A binder for the bacterial DUF4314 domain-containing protein faces a problem of mixed chemistry. The site is built largely from strands and loops, where nonpolar side chains lie among exposed backbone groups and charged residues. Covering nonpolar surface is generally favorable, but a polar group stripped of water needs a new partner.

The target sequence is: MGIYIKKEELEALRAEYPPGCRVELVKMDDPYREMPPGLRGVVTGIDDSGSIHVDWQNGSSLAVIFGEDHAVKIGDGEVTVGELLRRYVSHRKEFHFMTPSGYVDLTAQDAEKILAGEMKPKGHPGNPEYAVEMEVQELLGFRCKEADVRDRRGCVSALVY

The starting design, an 87-residue minibinder, is: SVLERYKKFLELQAKFIKEAYKKAVKNGGPENPDYQKAVENFLFSLRLIKEAKDKELIEYSRELIERYKDYMFEEDRERLLEVLDSN

Structure prediction before any mutation:
Amino acid sequence: MGIYIKKEELEALRAEYPPGCRVELVKMDDPYREMPPGLRGVVTGIDDSGSIHVDWQNGSSLAVIFGEDHAVKIGDGEVTVGELLRRYVSHRKEFHFMTPSGYVDLTAQDAEKILAGEMKPKGHPGNPEYAVEMEVQELLGFRCKEADVRDRRGCVSALVY
Amino acid sequence: SVLERYKKFLELQAKFIKEAYKKAVKNGGPENPDYQKAVENFLFSLRLIKEAKDKELIEYSRELIERYKDYMFEEDRERLLEVLDSN
């Protein structure tokens, strides 16, 4: 089931995902090939229907279909925790960050509340009984290289600085 | 510094393993759930450190595993080292 792409949307998509850029699969439900979330690949092109063609690391060339599938660009630079939460909160179950202030373990619901300013995160030393509150902006401002983020089995995790 | 905060954090994880190991030897052995949880927490940290390619934390983690080897069952010490030695 595809959604027709508007001209303006297609132009924006081509600008954002040029051939050669690196992507990570967020969601693709394919009945014939296992395409796990977190799979990475390199964009080869975008067709007129807005499908993003990718050489995936598992050997697949399945396209990311506009309106059905979802992939994100992996940049060469850093990403903040805030950016990771915003990117993945609707598609992943849990977030686990190793921070200088302790482990921060969030469900997607926790992440939504934190992004909305409705909840403060907590960091713990490896035992949740000793968790201590931290300021939202402290958590959201930690960073890591985007390529170093682990995205497996519904969980996004990273060591952040 | 951030590095020193992380070193203290990692040392605390090794101490959690040591304390859980002491109880596991008396009750449940390697399958003791509190001991396995402490090992899994350390494994989780090592995987993230390895993913980040943080050379100083990798080397410090090797030092911790050696320092605390007498408070780990051999299979678990091997699991920890395998994470650090993997490509």

All structures and binding effects described here are computed estimates that await experimental confirmation.

Two binder helices meet the site. On the first, Tyr6 lies against the target's Met98, Thr99, Pro100, Leu159 and Tyr161, while Phe9 covers its Met98, Gly102, Tyr103 and Pro125. On the second, Phe44 and Leu48 rest on the target's strands. Each variant is made from the baseline, the best design so far, and compared with it.

Changing alanine 52 to serine, in the second helix, is predicted to make the binder inferior to the baseline. Alanine only grazes the target's Asp148 and Tyr161. Serine also brushes Leu159 but finds no hydrogen bond across the interface, and the binder's Glu51 loses contact with target Asp148. That loss or the unpartnered hydroxyl may account for the decline in this setting. Alanine stays.

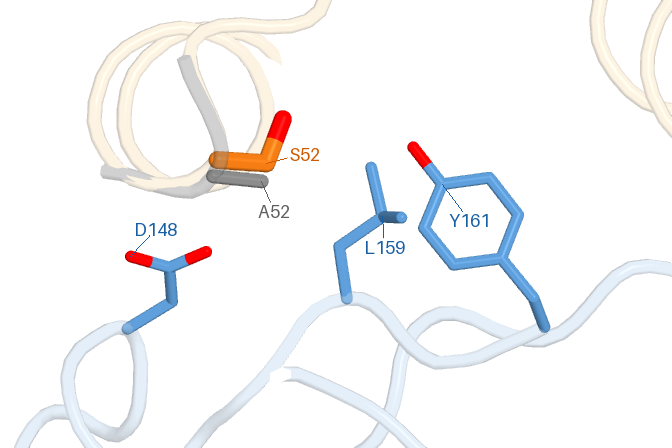
Alanine 52 to serine is shown beside target Asp148, Leu159 and Tyr161, with the old side chain gray, the new one orange and target residues blue. Only one of the repeated predictions is pictured each time, with dashes for its possible hydrogen bonds; the description keeps to bonds found in a majority of the models.

For tyrosine 6 to lysine, the computed affinity falls far below the baseline. Besides packing broadly, the tyrosine hydrogen-bonds to the target backbone at Met98, Thr99 and Val160. The lysine variant cannot be placed reliably on the target, so its contacts are unknown. A charge is probably costly in such nonpolar surroundings, and the replacement is dropped.

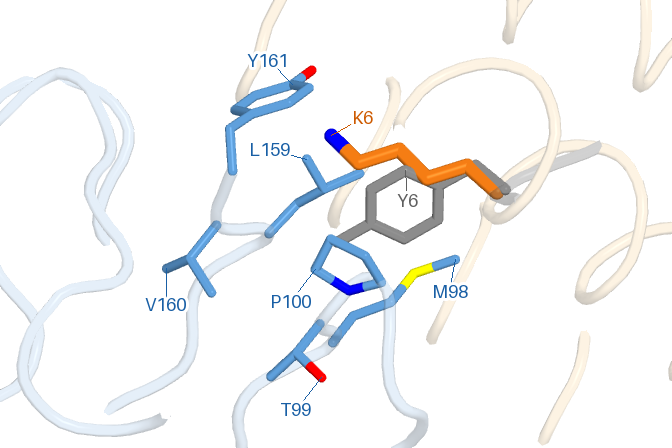
Tyrosine 6 to lysine is overlaid on the baseline pose, among target Met98, Thr99, Pro100, Leu159, Val160 and Tyr161.

If valine 2 is changed to arginine, at the start of the first helix, binding is expected to weaken. Valine touches the target's Tyr161. Arginine keeps that contact, bonds to the same residue's backbone and reaches target Pro100 and Phe142. Meanwhile, binder Ala52 takes over from Ile49 against target Leu159. The richer contacts do not explain the decline, and valine stays.

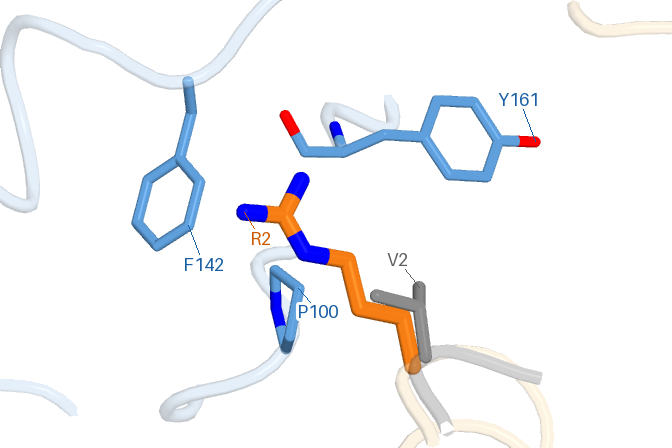
Valine 2 to arginine is shown with target Pro100, Phe142 and Tyr161.

The variant combining tyrosine 6 to tryptophan, phenylalanine 44 to asparagine and glutamate 51 to asparagine is predicted to be strongly affinity-reducing. No dependable complex emerges. It enlarges the ring at position 6, removes the ring lying on target His96, Tyr103 and Ser157, and shortens the side chain beside target Asp148 and Arg150. Any of these could be responsible, and none is kept.

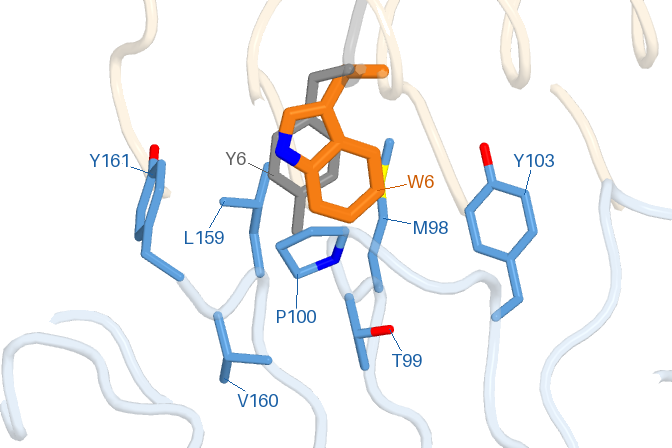
Tyrosine 6 to tryptophan is shown with target Met98, Thr99, Pro100, Tyr103, Leu159, Val160 and Tyr161.

In modelled binding, alanine 52 to arginine leaves the design far inferior to the baseline. A methyl group that scarcely meets target Asp148 and Tyr161 becomes a long cation, and the binder's position becomes uncertain. The nearby aspartate might seem a natural partner, but there may be too little room to reach it. The baseline stands.

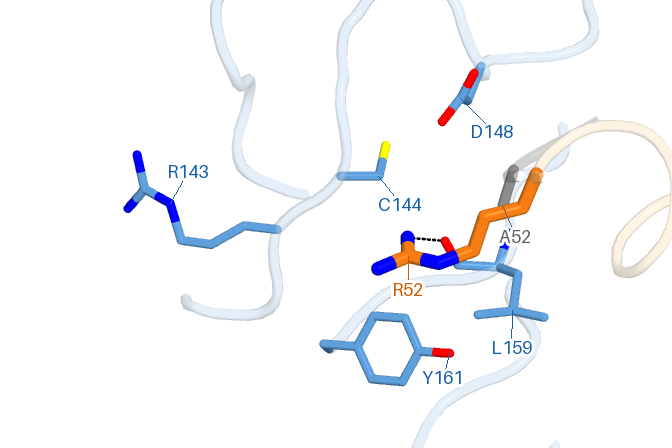
Alanine 52 to arginine is shown with target Arg143, Cys144, Asp148, Leu159 and Tyr161.

With valine 2 to aspartate, leucine 48 to isoleucine and alanine 52 to serine together, predicted affinity declines steeply. In the baseline, Leu48 lies on target Arg150, Ser157, Ala158 and Leu159, whereas the variant has no trustworthy bound arrangement. Branching nearer the backbone could spoil that fit, and aspartate brings a charge toward target Tyr161. Serine is already unfavorable alone, but the further loss cannot be apportioned. The set is discarded.

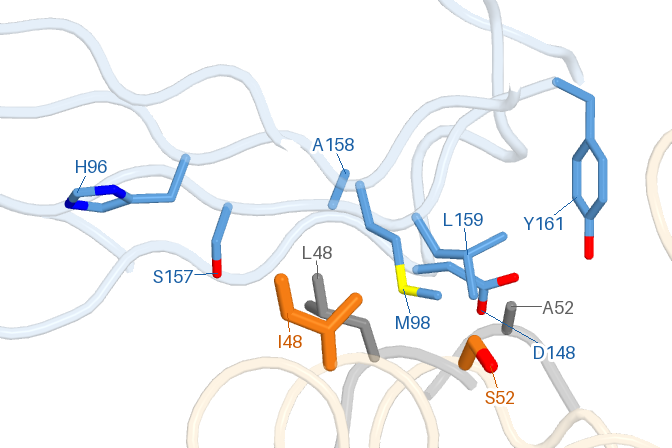
Leucine 48 to isoleucine and alanine 52 to serine are shown with target His96, Met98, Asp148, Ser157, Ala158, Leu159 and Tyr161.

If leucine 12 is changed to tryptophan in the first helix, weaker binding is predicted. Both side chains rest on the target's Pro125, so the larger ring finds no new partner. Binder Leu10 leaves target Met98, while binder Ala52 meets target Leu159. The extra bulk may shift the helix without repaying the disturbance, and leucine is retained.

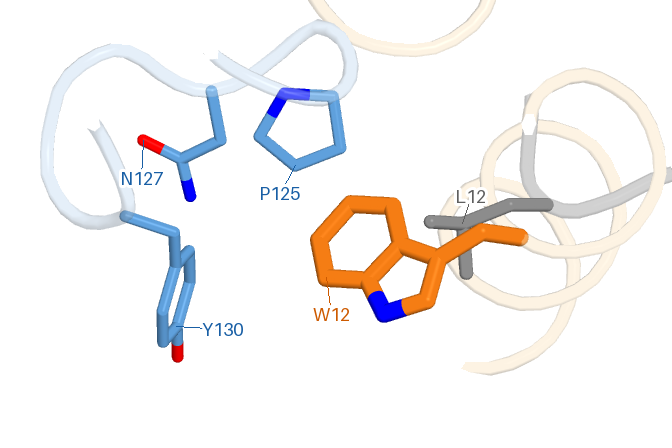
Leucine 12 to tryptophan is shown with target Pro125, Asn127 and Tyr130.

Glutamine 13 to valine, phenylalanine 16 to glutamine and serine 45 to tryptophan are together computed to be strongly affinity-reducing. The original Gln13 touches target Tyr103 and Phe16 touches target Gly126, while Ser45 sits against target Met98 and hydrogen-bonds to Tyr103. The variant's placement is unresolved. Crowding by tryptophan is plausible, though it is not tested separately, and all three replacements are dropped.

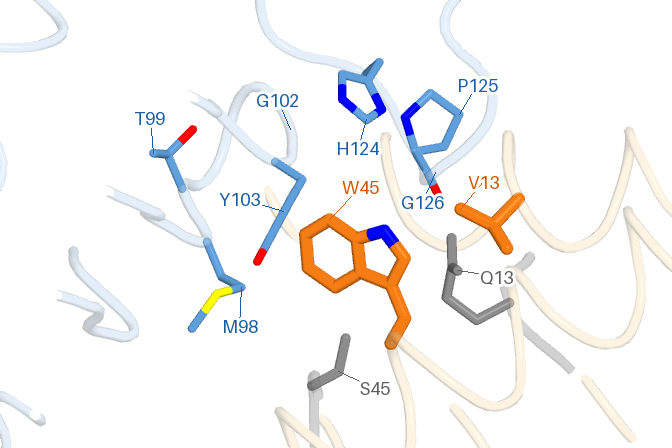
Serine 45 to tryptophan and glutamine 13 to valine are shown with target Met98, Thr99, Gly102, Tyr103, His124, Pro125 and Gly126.

Changing aspartate 54 to leucine, in a binder loop, is expected to give a far poorer binder than the baseline. Aspartate forms a hydrogen bond with the target's Tyr161, which a leucine side chain cannot do, and the variant yields no convincing complex. The carboxylate may secure this end of the interface or help shape its own loop. It stays.

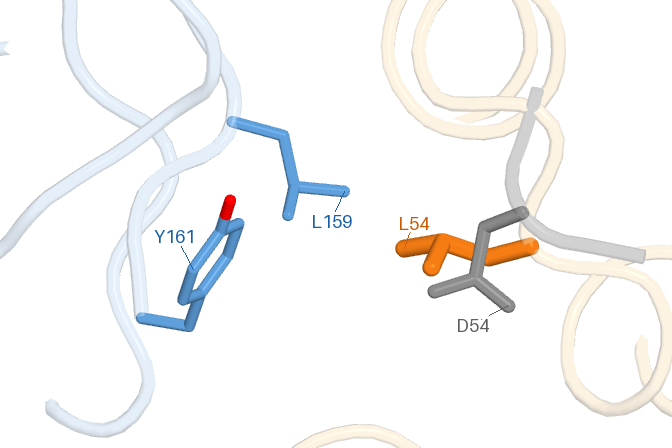
Aspartate 54 to leucine is shown with target Leu159 and Tyr161.

For phenylalanine 44 to arginine, predicted affinity improves on the baseline. Phenylalanine lies against target His96, Tyr103 and Ser157. Arginine keeps the Tyr103 contact and forms a salt bridge with target Asp105, so its long stem and charged tip appear to suit this mixed patch.

Other shifts may contribute. Binder Arg5 trades a bond to the backbone of target Pro100 for a salt bridge with Glu138, binder Asn41 settles against target Gly126, and the backbone of binder Ser45 bonds to target Tyr103. Binder Leu10 and Gln13 lose some packing. This variant becomes the baseline.

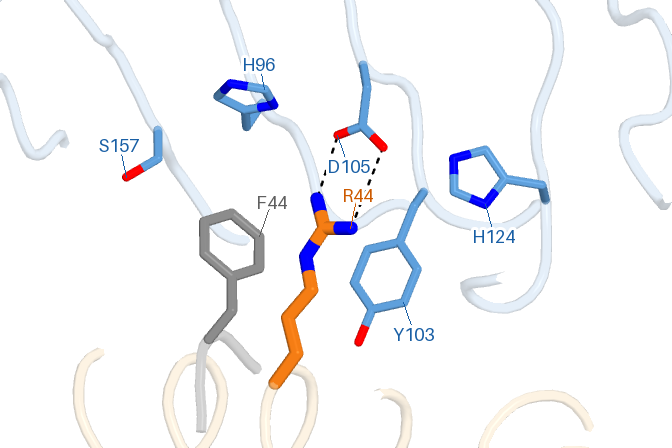
Phenylalanine 44 to arginine is shown with target His96, Tyr103, Asp105, His124 and Ser157.

Leucine 48 to phenylalanine is predicted to be strongly affinity-enhancing. In the current baseline, leucine reaches only the target's Met98 and Leu159. Phenylalanine holds both and extends to His96, Phe97, Tyr103, Ser157 and Ala158. A broad, flat ring probably fills space over the strands that leucine leaves open. Binder Lys37 also gains a bond to the backbone of target Gly126, although binder Phe16 and Ile49 lose contacts. Phe48 is carried forward with Arg44.

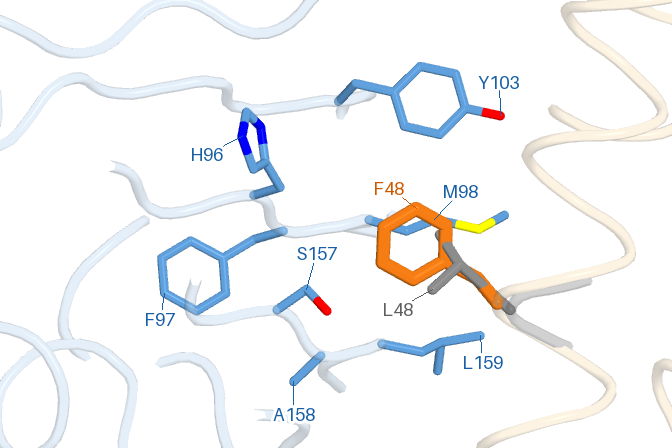
Leucine 48 to phenylalanine is shown with target His96, Phe97, Met98, Tyr103, Ser157, Ala158 and Leu159.

Together, valine 2 to asparagine, tyrosine 6 to leucine and asparagine 41 to aspartate make the binder superior to the baseline in modelled binding. Asn2 touches target Pro100 as well as Tyr161. Leu6 retains the tyrosine's packing partners while giving up its hydrogen bonds. Asp41 stays against target Tyr103 and Gly126 but loses a bond to Asn127. Binder Leu10 and Phe16 regain target Met98 and Pro125, respectively. This comparison cannot credit any one replacement, and all three enter the baseline.

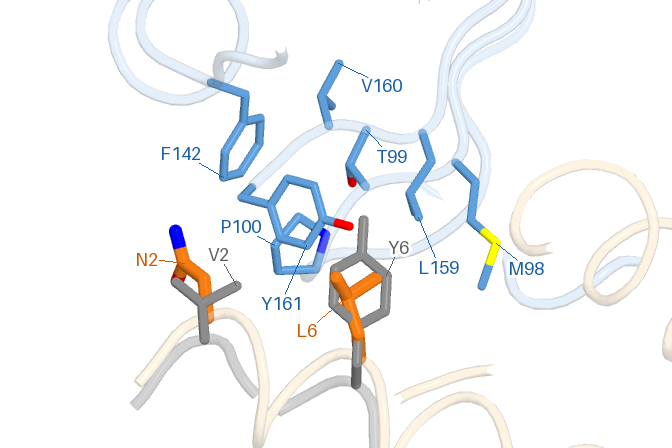
Tyrosine 6 to leucine and valine 2 to asparagine are shown with target Met98, Thr99, Pro100, Phe142, Leu159, Val160 and Tyr161.

For arginine 5 to serine, in the first helix, computed affinity shows no real departure from the baseline. Serine still touches the target's Pro100 but lacks the hydrogen bond to Ser101 and the salt bridge with Glu138. Those interactions may do little more than repay the cost of desolvating and ordering arginine. With no gain, Arg5 remains.

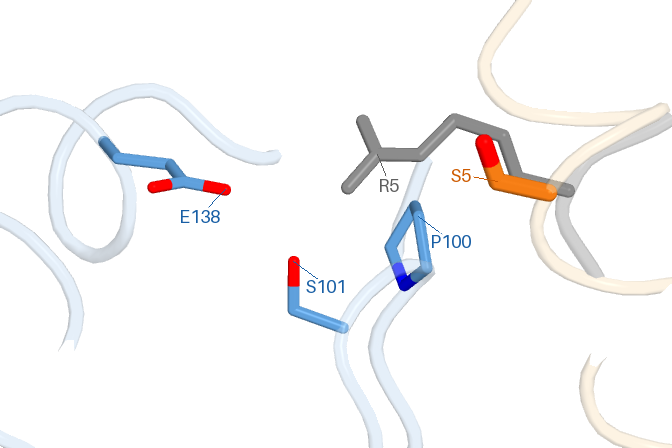
Arginine 5 to serine is shown with target Pro100, Ser101 and Glu138.

If alanine 52 to serine is introduced into the present baseline, binding is expected to stay about the same. Either residue rests on target Leu159, which gains contact with binder Ile49 and loses it with Leu6. Binder Lys53 pairs with target Asp148 but also approaches the like-charged Arg150, so the changes may cancel. Alanine is kept, and the contrast with the earlier serine variant suggests that the effect depends on the surrounding design.

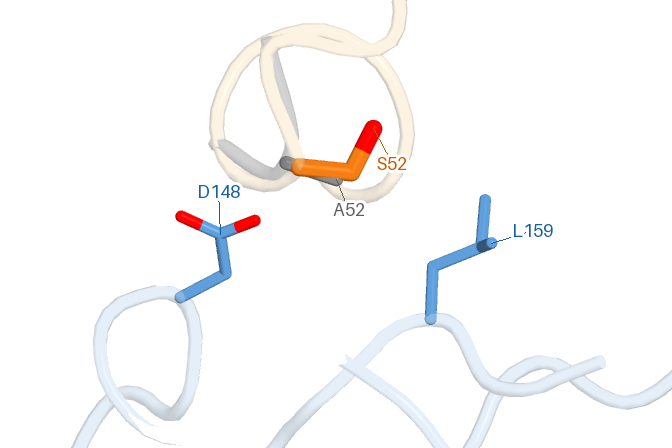
Alanine 52 to serine is shown with target Asp148 and Leu159.

The reversal of leucine 6 to tyrosine is predicted to be affinity-reducing. Hydrogen bonds to the target backbone at Met98, Thr99 and Val160 return, and binder Ile49 meets target Leu159. However, binder Asn2 leaves target Tyr161, Leu10 leaves target Met98, and Gln13 loses a hydrogen bond to target Tyr103. The smaller leucine seems to let its neighbors seat better. This variant isolates its advantage in the current design, and Leu6 stays.

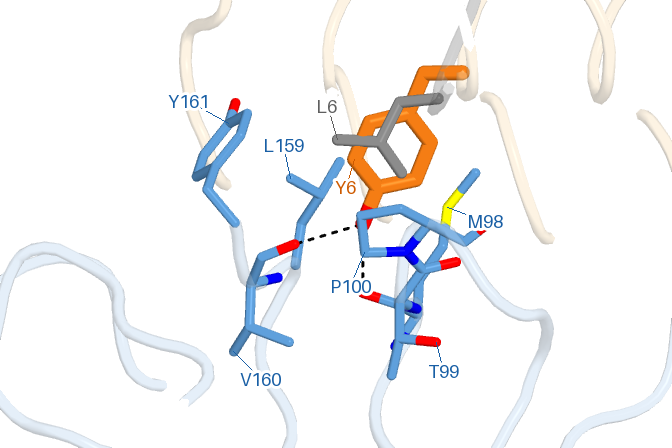
Leucine 6 to tyrosine is shown with target Met98, Thr99, Pro100, Leu159, Val160 and Tyr161.

Combining leucine 6 to tyrosine, lysine 37 to asparagine and aspartate 54 to glutamate is predicted to make the binder far inferior to the baseline. Tyrosine again bonds to the target backbone while the contacts of binder Leu10 and Gln13 suffer. Asn37 loses the lysine's bond to target Gly126 and finds no lasting partner, and the backbone of binder Asp41 releases target Tyr103. Glu54 still bonds to target Tyr161 and also lies against it. The loss exceeds that of tyrosine alone, implicating position 37, position 54 or both. The baseline is unchanged.

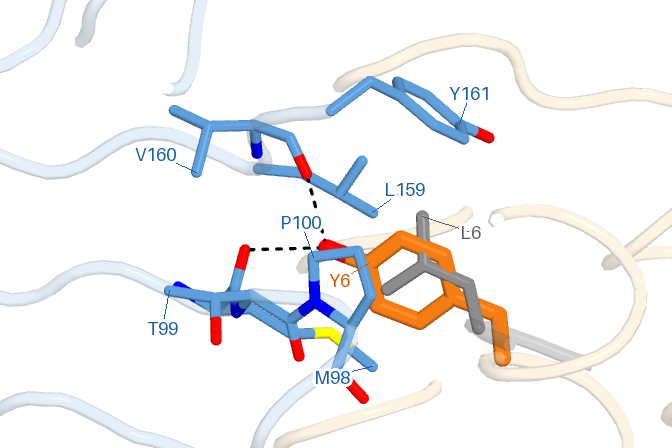
Leucine 6 to tyrosine is shown in this combination, with target Met98, Thr99, Pro100, Leu159, Val160 and Tyr161.

For phenylalanine 48 to leucine, computed affinity drops sharply from the baseline. The ring spans target His96, Phe97, Met98, Tyr103, Ala158 and Leu159, whereas leucine reaches only Met98 and Ala158. The exchange has a large effect in both directions, which supports the inference that broad coverage of these strands matters. Phenylalanine is retained.

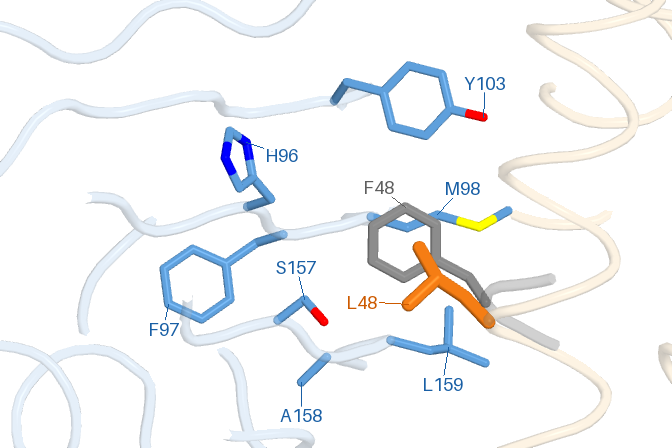
Phenylalanine 48 to leucine is shown with target His96, Phe97, Met98, Tyr103, Ser157, Ala158 and Leu159.

The best design overall carries Asn2, Leu6, Asp41, Arg44 and Phe48. It is predicted to bind far better than the start, through a confidently modelled interface.

Its sequence is: SNLERLKKFLELQAKFIKEAYKKAVKNGGPENPDYQKAVEDFLRSLRFIKEAKDKELIEYSRELIERYKDYMFEEDRERLLEVLDSN

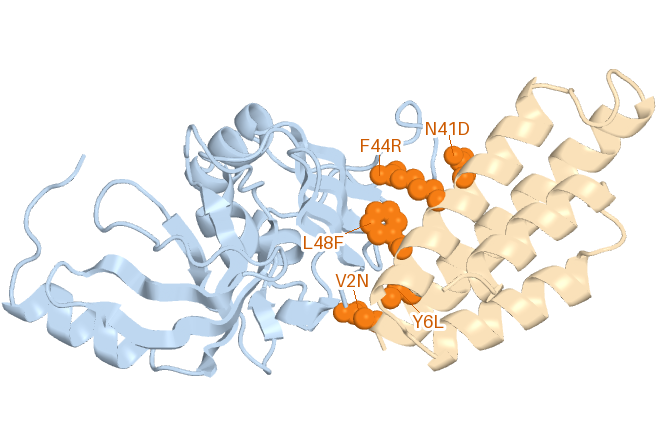
The whole final complex is shown with the target pale blue, the binder pale orange and the side chains that differ from the start as orange spheres.

The predictions favor a binder that covers the target's Met98, Tyr103 and Leu159 with well-fitted nonpolar groups. The clearest preference is for phenylalanine over leucine at binder position 48. At position 6, leucine does better than tyrosine in the final setting, despite the hydrogen bonds it forgoes. Binder Phe9, Leu10, Ser45 and Ile49 complete the packing around target Met98, though none is tested alone.

Around this center, the predictions favor arginine at binder position 44, within reach of target Asp105, and aspartate at 54, bonded to target Tyr161. Position 52 is best kept small, while position 5 tolerates serine. Replacements to avoid include lysine at 6, arginine at 2 or 52, tryptophan at 12 and leucine at 54. On this surface, an added contact appears worthwhile only when it suits the fit of the interface as a whole.